# Mutating a minibinder against adenylosuccinate synthetase

The target is adenylosuccinate synthetase from Gammaproteobacteria.

Target sequence: GNGVVLSPAALIEEMGILEAEGVPVKERLRISPNCPLILPNHIALDQARAKKRGNAKIGTTGRGIGPAYEDKVARRAVRVADLVRGGAALEEKLAEMLELHNFQLTQF

Starting binder sequence: GIRISFSIEVLEIGDVTILLVNFEIRDGDRLWQALLVVRRDQPDEVERRVRASDGRTARVTVRRLDDRTFRASAELDGVRRTADVTLPR

Structure prediction before any mutation:
């Protein structure tokens, strides 16, 4: 649903599997343009937070879902539609998000 | 020492092809992330400067070399790494 965050890497892998199996991916796959994206900085932040708290030793995967959801709630999420549009608006969203996340990463 | 690595993801959304180029820059326990989003139909270079709290600035660039080939580059404190990516047709 609309609460779901999307991993581009996982999506690309799944599409490749489906195409290899003969599934017509364009006809069967629907991606909400409003879907927030899990980006590599989200994964890095998730993993850094887990290591700081010791959770990584207990099997926490650090898939970036938490940090991506935080960005969604804070209204700074990069969404599928943003990637399609591109341009200055996308660059502003990326700059804001990365500035915050890189600051956080330097604190670990 | 400074280590720079790249990960590149290619998305096709409708008729738009997008490169997500992630730069990971590590120095000891410190990590910076930079992400450049490049559309395949753009012929230009995209550059971002990323400043860390320690005052250092990393420069990350993706440059189009031809219709299918892009060069990702990152530099911090004189340490530079470059990798080329060729998109499928």
């Amino acid at each position: 649903g609309n609460g779901v965050v999307l991993s581009p890497a996982a999506l690309i892998e799944e599409m490749g599997i489906l195409e290899a199996e003969g599934v017509p991916v364009k006809e069967r796959l629907r991606i909400s343009p409003n879907c927030p994206l899990i980006l590599p900085n989200h994964i890095a932040l998730d993993q850094a937070r887990a290591k700081k708290r010791g959770n990584a030793k207990i099997g926490t995967t650090g898939r970036g879902i938490g940090p991506a959801y935080e960005d969604k709630v804070a209204r700074r999420a990069v969404r599928v539609a943003d990637l399609v549009r591109g341009g200055a608006a996308l660059e502003e969203k990326l700059a804001e998000m990365l500035e915050l996340h890189n600051f956080q990463l330097t604190q670990f | 020492g400074i280590r720079i690595s790249f990960s590149i993801e290619v998305l096709e959304i409708g008729d738009v092809t997008i490169l997500l180029v992630n730069f990971e820059i590590r120095d000891g326990d410190r990590l910076w992330q930079a992400l450049l989003v490049v559309r395949r139909d753009q012929p230009d270079e995209v550059e971002r400067r990323v400043r860390a709290s320690d005052g250092r600035t990393a420069r990350v660039t993706v440059r189009r070399l031809d219709d299918r080939t892009f060069r990702a580059s990152a530099e911090l404190d004189g340490v530079r790494r470059t990798a080329d990516v060729t998109l499928p047709r």

All structures and binding effects here are computed estimates, which only experiments could confirm.

## Mutant 1

The binder's loop residue Gly14 has no stable contact with the target. What does p.Gly14Pro do?

The model finds it about as likely to bind as before. Pro14 only grazes target Lys26, while binder Leu11 and Ile13 lose hydrophobic contacts. The starting design remains the baseline.

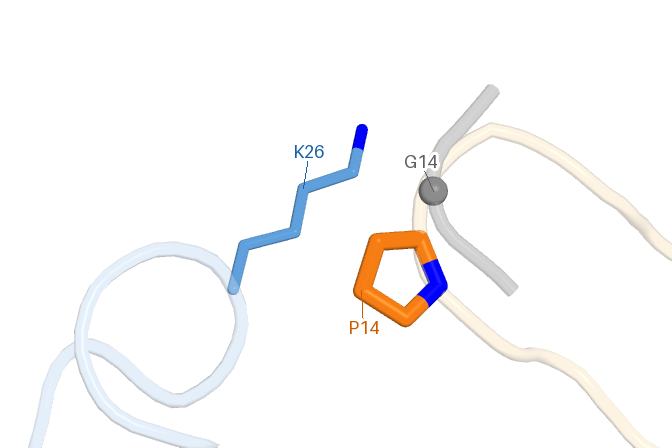
Close-up of p.Gly14Pro near target Lys26, with the old side chain gray, the new one orange and target residues blue. The close-ups each come from a single predicted structure, whose polar contacts are dashed; the text goes by what most predictions agree on, which may be fewer bonds.

## Mutant 2

On the binder's first two strands, Val10 brushes target Ile12 and Asn22 rests on target Pro40. What if p.Val10Thr and p.Asn22Leu accompany p.Gly14Pro?

The trio is expected to enhance affinity greatly and becomes the baseline. Thr10 still only brushes Ile12, Pro14 settles against target Lys26, and Leu22 covers target Pro40 and Asn41. Binder Leu20 and Leu35 also reach Pro40. A nonpolar cluster around that ring may explain the gain, though Leu22 is not tested alone.

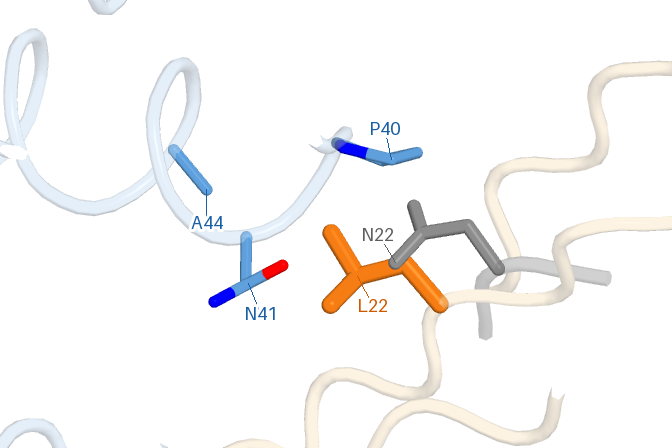
Close-up of p.Asn22Leu with target Pro40, Asn41 and Ala44.

## Mutant 3

Binder Gln33 makes a backbone hydrogen bond to target Asn102 and touches Leu105, Ala34 skims target Leu98, and Arg48 forms a salt bridge and hydrogen bond with target Glu91. How do p.Gln33Leu, p.Ala34Arg and p.Arg48Ile fare?

By the model, this mutant is far less likely to bind, so the baseline stands. No reliable pose emerges to show new contacts. Isoleucine cannot pair with Glu91, but any of the three mutations could contribute.

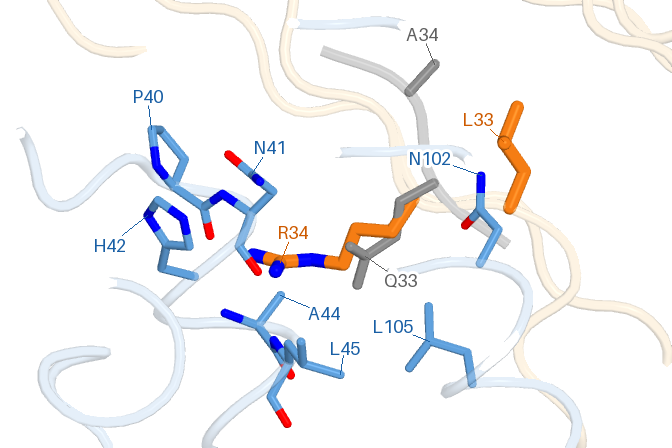
The mutations p.Gln33Leu and p.Ala34Arg, overlaid on the baseline's pose near target Asn41, Asn102 and Leu105.

## Mutant 4

In the binder's loop, Gln33 lies against target Leu105 and bonds through the backbone to Asn102. What comes of shortening it with p.Gln33Asn?

This mutation is expected to enhance affinity and joins the baseline. Asn33 keeps the hydrogen bond but leaves Leu105. The gain belongs to this one change, yet the contacts do not explain it.

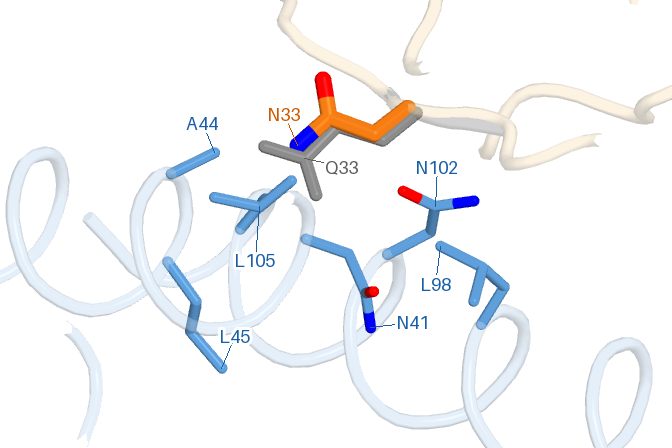
Close-up of p.Gln33Asn with target Asn41, Asn102 and Leu105.

## Mutant 5

Binder Leu31, in the same loop, touches target Leu105, and Arg48 on the fourth strand pairs with target Glu91. What follows from p.Leu31Pro with p.Arg48Lys?

The pair is more likely to bind, by the model, and both mutations are kept. Pro31 spans target Asn102, Leu105 and Thr106, and Lys48 preserves the salt bridge. Binder Leu11, Ile13 and Leu20 gain nonpolar contacts, although Asp15 loses its bridge to target Lys26. A compact residue may sit better on the Leu105 helix, but its share is unresolved.

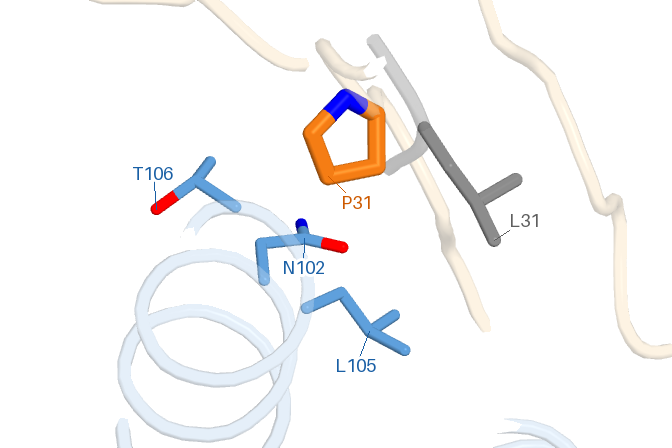
Close-up of p.Leu31Pro with target Asn102, Leu105 and Thr106.

## Mutant 6

Binder Pro31 covers target Asn102, Leu105 and Thr106, while Lys48 bridges to target Glu91. How does the design respond to p.Pro31Arg and p.Lys48Ile?

Together they are expected to reduce affinity, and neither is kept. Arg31 touches only Leu105, and Ile48 finds no lasting partner. Thinner helix packing and the missing charge pair are both plausible causes.

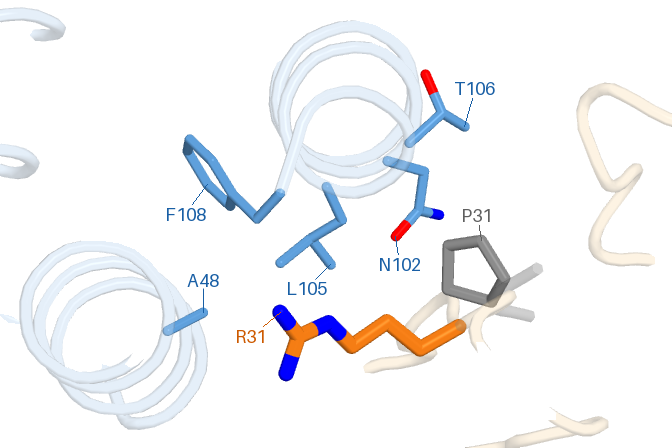
Close-up of p.Pro31Arg with target Asn102, Leu105 and Thr106.

## Mutant 7

On the binder's first strand, Leu11 lies against target Pro8 and Leu37, while Lys48 pairs with target Glu91. What is the effect of p.Leu11Tyr plus p.Lys48Leu?

The model makes binding less likely, leaving the baseline unchanged. Tyr11 keeps Pro8 but trades Leu37 for target Ile12, and Leu48 loses Glu91. The hydroxyl may suit this nonpolar patch poorly, though the broken salt bridge could account for the decline.

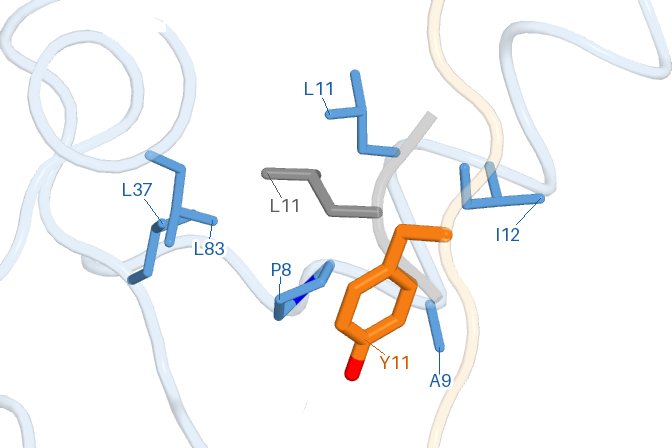
Close-up of p.Leu11Tyr with target Pro8, Ile12 and Leu37.

## Mutant 8

Binder Leu20, on the second strand, contacts target Leu39, Pro40 and Leu83, and Lys48 holds target Glu91. What happens with p.Leu20Arg and p.Lys48Gln?

Reduced affinity is expected, so both are dropped. Arg20 retains only Pro40, and Gln48 rests on target Ala95 with no salt bridge. The mutant probably pays for putting a charge among hydrophobic residues, for removing one beside Glu91, or for both.

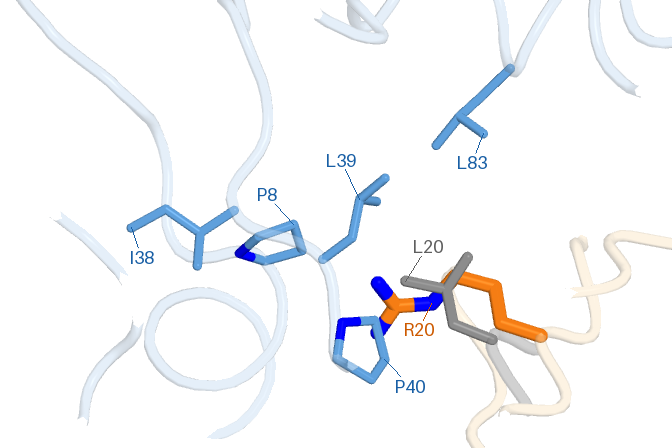
Close-up of p.Leu20Arg with target Leu39, Pro40 and Leu83.

## Mutant 9

Binder Ile13 meets target Ile31, Asp29 grazes target Leu105 and Thr106, and Asn33 bonds to target Asn102. Where do p.Ile13Phe, p.Asp29Glu and p.Asn33Ser lead?

This combination is much less likely to bind, by the model, and is set aside. Phe13 moves to target Val80 and Val84, Glu29 makes no stable contact, and Ser33 adds a hydrogen bond to Asn102. Binder Leu11, Leu20 and Pro31 all lose packing, which may outweigh the extra bond.

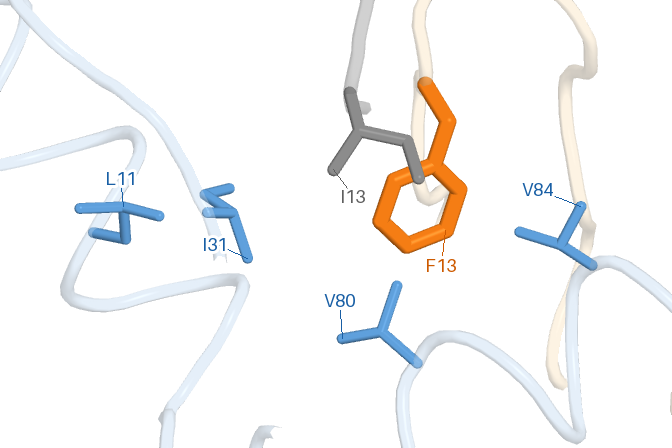
Close-up of p.Ile13Phe with target Ile31, Val80 and Val84.

## Mutant 10

Binder Glu9 touches target Pro40, and Leu35 on the third strand contacts target Leu39 and Pro40. How do p.Glu9Leu and p.Leu35Phe affect binding?

They are expected to reduce affinity sharply, and the baseline holds. The model gives no dependable pose. Phenylalanine could crowd the Pro40 cluster, or Glu9 could matter more than its contact suggests.

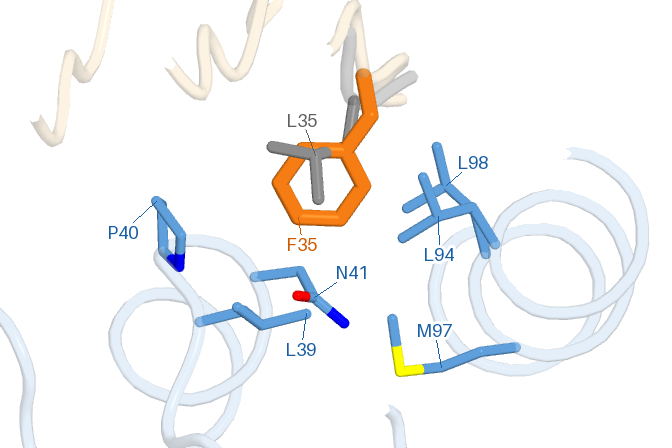
Close-up of p.Leu35Phe with target Leu39 and Pro40.

## Mutant 11

Binder Leu11 contacts target Pro8 and Leu37, and Leu20 contacts target Leu39, Pro40 and Leu83. What do the isomer swaps p.Leu11Ile and p.Leu20Ile do?

By the model, the mutant is less likely to bind, and both leucines stay. Ile11 keeps only Pro8, and Ile20 only Pro40. Isoleucine branches nearer the backbone, so it may fail to fill the spaces that leucine reaches.

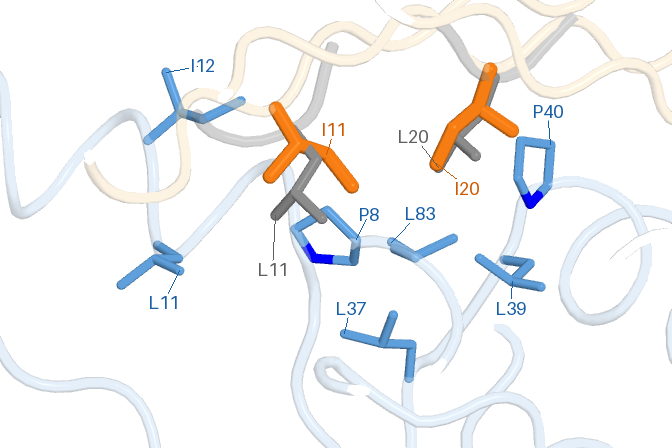
Close-up of p.Leu11Ile and p.Leu20Ile with target Pro8, Leu37, Leu39, Pro40 and Leu83.

## Mutant 12

Binder Ile13 sits against target Ile31, and Lys48 pairs with target Glu91. What results from p.Ile13Ser with p.Lys48Ile?

The mutations are expected to reduce affinity and are not retained. Ser13 only brushes target Met15 and Glu19, while Ile48 has no regular contact. Giving up a hydrophobic anchor and a salt bridge together likely explains the decline.

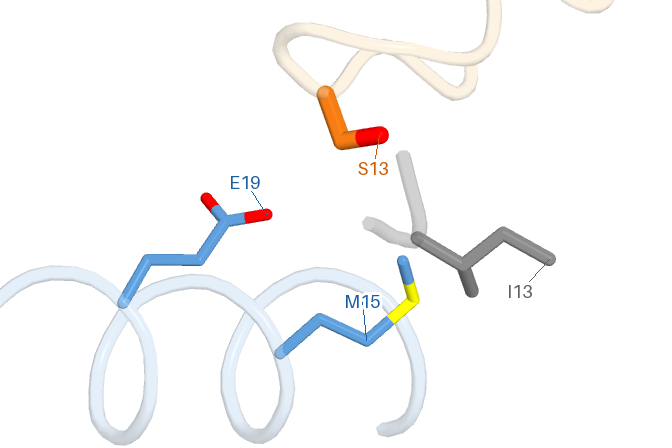
The mutation p.Ile13Ser near target Met15 and Glu19, with the baseline binder overlaid on the mutant's pose.

## Mutant 13

Binder Glu9 rests on target Pro40, while Lys48 bridges to target Glu91. How does p.Glu9Leu fare alongside p.Lys48Tyr?

Binding becomes far less likely in the model, so the baseline is unchanged. Leu9 still touches Pro40, but Tyr48 engages nothing consistently, and binder Pro31 slips off target Asn102 and Thr106. Both mutants with Leu9 fall steeply, which casts suspicion on that mutation without isolating it.

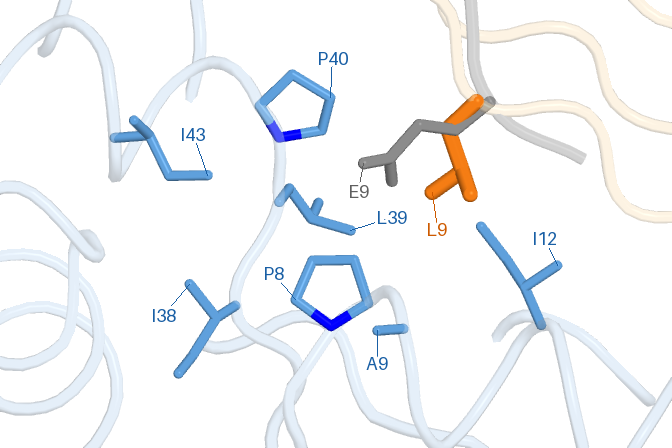
Close-up of p.Glu9Leu with target Pro8, Pro40 and Ile43.

## Mutant 14

Binder Leu11 touches target Pro8 and Leu37, and Pro31 spans target Asn102, Leu105 and Thr106. What about p.Leu11Phe with p.Pro31Ile?

This pair is expected to enhance affinity and becomes the baseline. Phe11 keeps both partners and adds target Val80 and Leu83. Binder Ile31 matches proline's contacts, and Asp15 regains its salt bridge to target Lys26. A ring without tyrosine's hydroxyl plausibly fills the hydrophobic patch better, though either mutation may help.

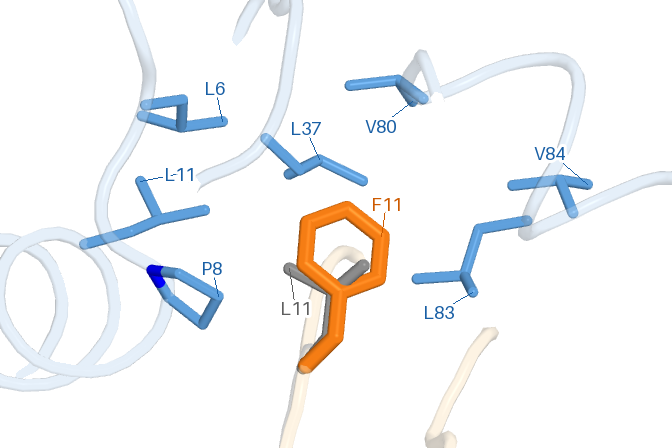
Close-up of p.Leu11Phe with target Pro8, Leu37, Val80 and Leu83.

## Mutant 15

Binder Ile13 contacts target Ile31, Ala34 skims target Leu98, and Arg51 has no stable target contact. What do p.Ile13Tyr, p.Ala34Arg and p.Arg51Pro bring?

The model rates this mutant less likely to bind, and it is discarded. Tyr13 stays on target Ile31, and Pro51 remains uninvolved. Arg34 bridges to target Glu91, but binder Lys48 loses that bridge, so one charge pair seems merely to replace another. Proline may also disturb the fourth strand.

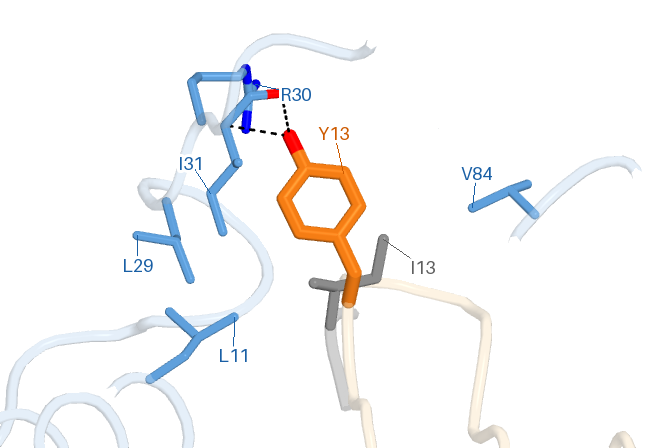
Close-up of p.Ile13Tyr with target Leu29, Ile31 and Val84.

## Mutant 16

Binder Glu9 lies on target Pro40, Thr10 on target Ile12, and Ala34 just reaches target Leu98. What is the outcome of p.Glu9Lys, p.Thr10Trp and p.Ala34Gly?

A large reduction in affinity is expected, and none is adopted. Lys9 leaves Pro40, Trp10 only grazes Ile12, and Gly34 still skims Leu98. Binder Phe11 loses target Leu37 and Val80, suggesting that the first strand sits less well.

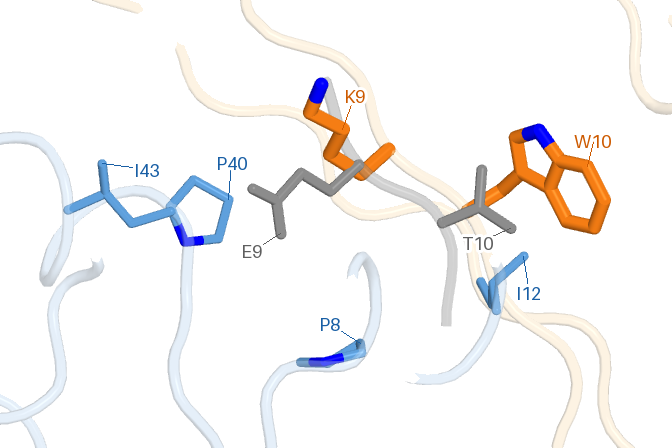
Close-up of p.Glu9Lys and p.Thr10Trp with target Pro8, Ile12 and Pro40.

## Mutant 17

Binder Phe11 contacts target Pro8, Leu37, Val80 and Leu83, while binder Ile31 covers target Asn102, Leu105 and Thr106. How do p.Phe11Ile and p.Ile31Trp compare?

By the model, the mutant is much less likely to bind, so the baseline stays. Ile11 reaches only Pro8, and Trp31 only Leu105. The first probably underfills its patch, while the second may be too bulky to lie along the helix.

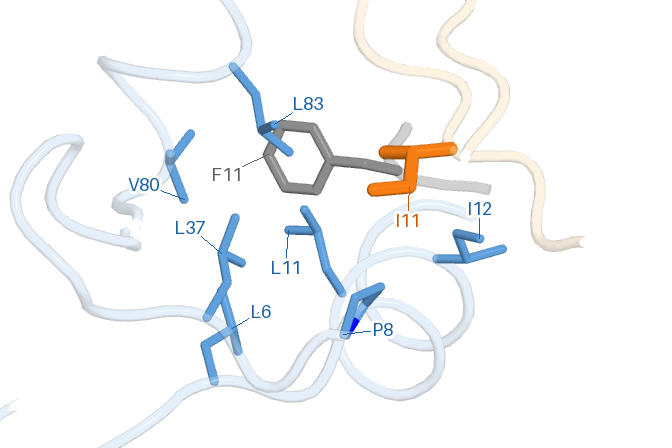
Close-up of p.Phe11Ile with target Pro8, Leu37, Val80 and Leu83.

## Mutant 18

Binder Glu9 touches target Pro40, and Pro14 rests against target Lys26. What happens with p.Glu9Tyr and p.Pro14Glu?

They are expected to reduce affinity greatly and are not carried forward. Glutamate might in principle pair with Lys26, but no trustworthy pose is available to check. Every mutant replacing Glu9 fares much worse, always alongside other mutations and for reasons the contacts leave unclear.

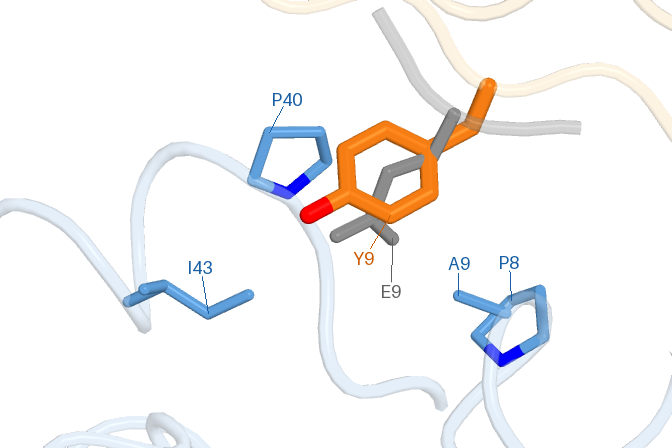
Close-up of p.Glu9Tyr with target Pro8, Ala9, Pro40 and Ile43.

## What the target wants

The best design is mutant 14, which has a confidently predicted interface and is far more likely to bind than the start, by the model. It carries p.Val10Thr, p.Leu11Phe, p.Gly14Pro, p.Asn22Leu, p.Leu31Ile, p.Gln33Asn and p.Arg48Lys.

Final binder sequence: GIRISFSIETFEIPDVTILLVLFEIRDGDRIWNALLVVRRDQPDEVEKRVRASDGRTARVTVRRLDDRTFRASAELDGVRRTADVTLPR

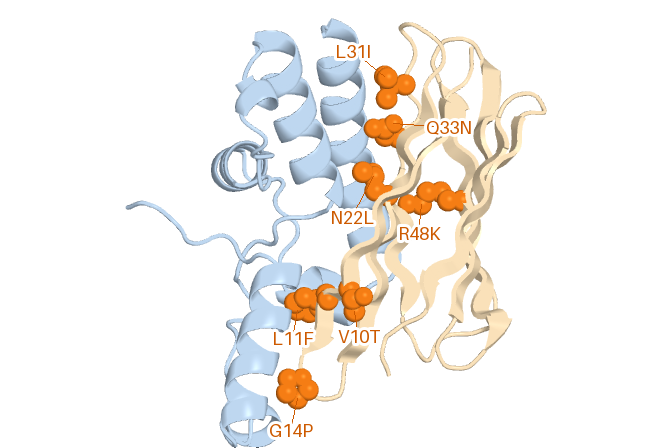
The whole final complex, with the target pale blue, the binder pale orange and side chains that differ from the start as orange spheres.

The predictions favor a well-fitted hydrophobic face on the binder's strands. Phe11 fills the patch around target Pro8, Leu37, Val80 and Leu83, Ile13 meets target Ile31, and Leu20, Leu22 and Leu35 surround target Pro40. Binder Ile18 and Val37 add packing on target Leu83.

At the edges, they favor isoleucine or proline at binder position 31 against the Leu105 helix, Asn33 bonding to target Asn102, and a positive charge at binder position 48 facing target Glu91.

They argue against replacing binder Glu9, removing the charge at 48, or placing isoleucine at 11, arginine or isoleucine at 20, or arginine or tryptophan at 31. Only p.Gln33Asn shows a predicted gain on its own, so the other preferences are inferred from combined mutations.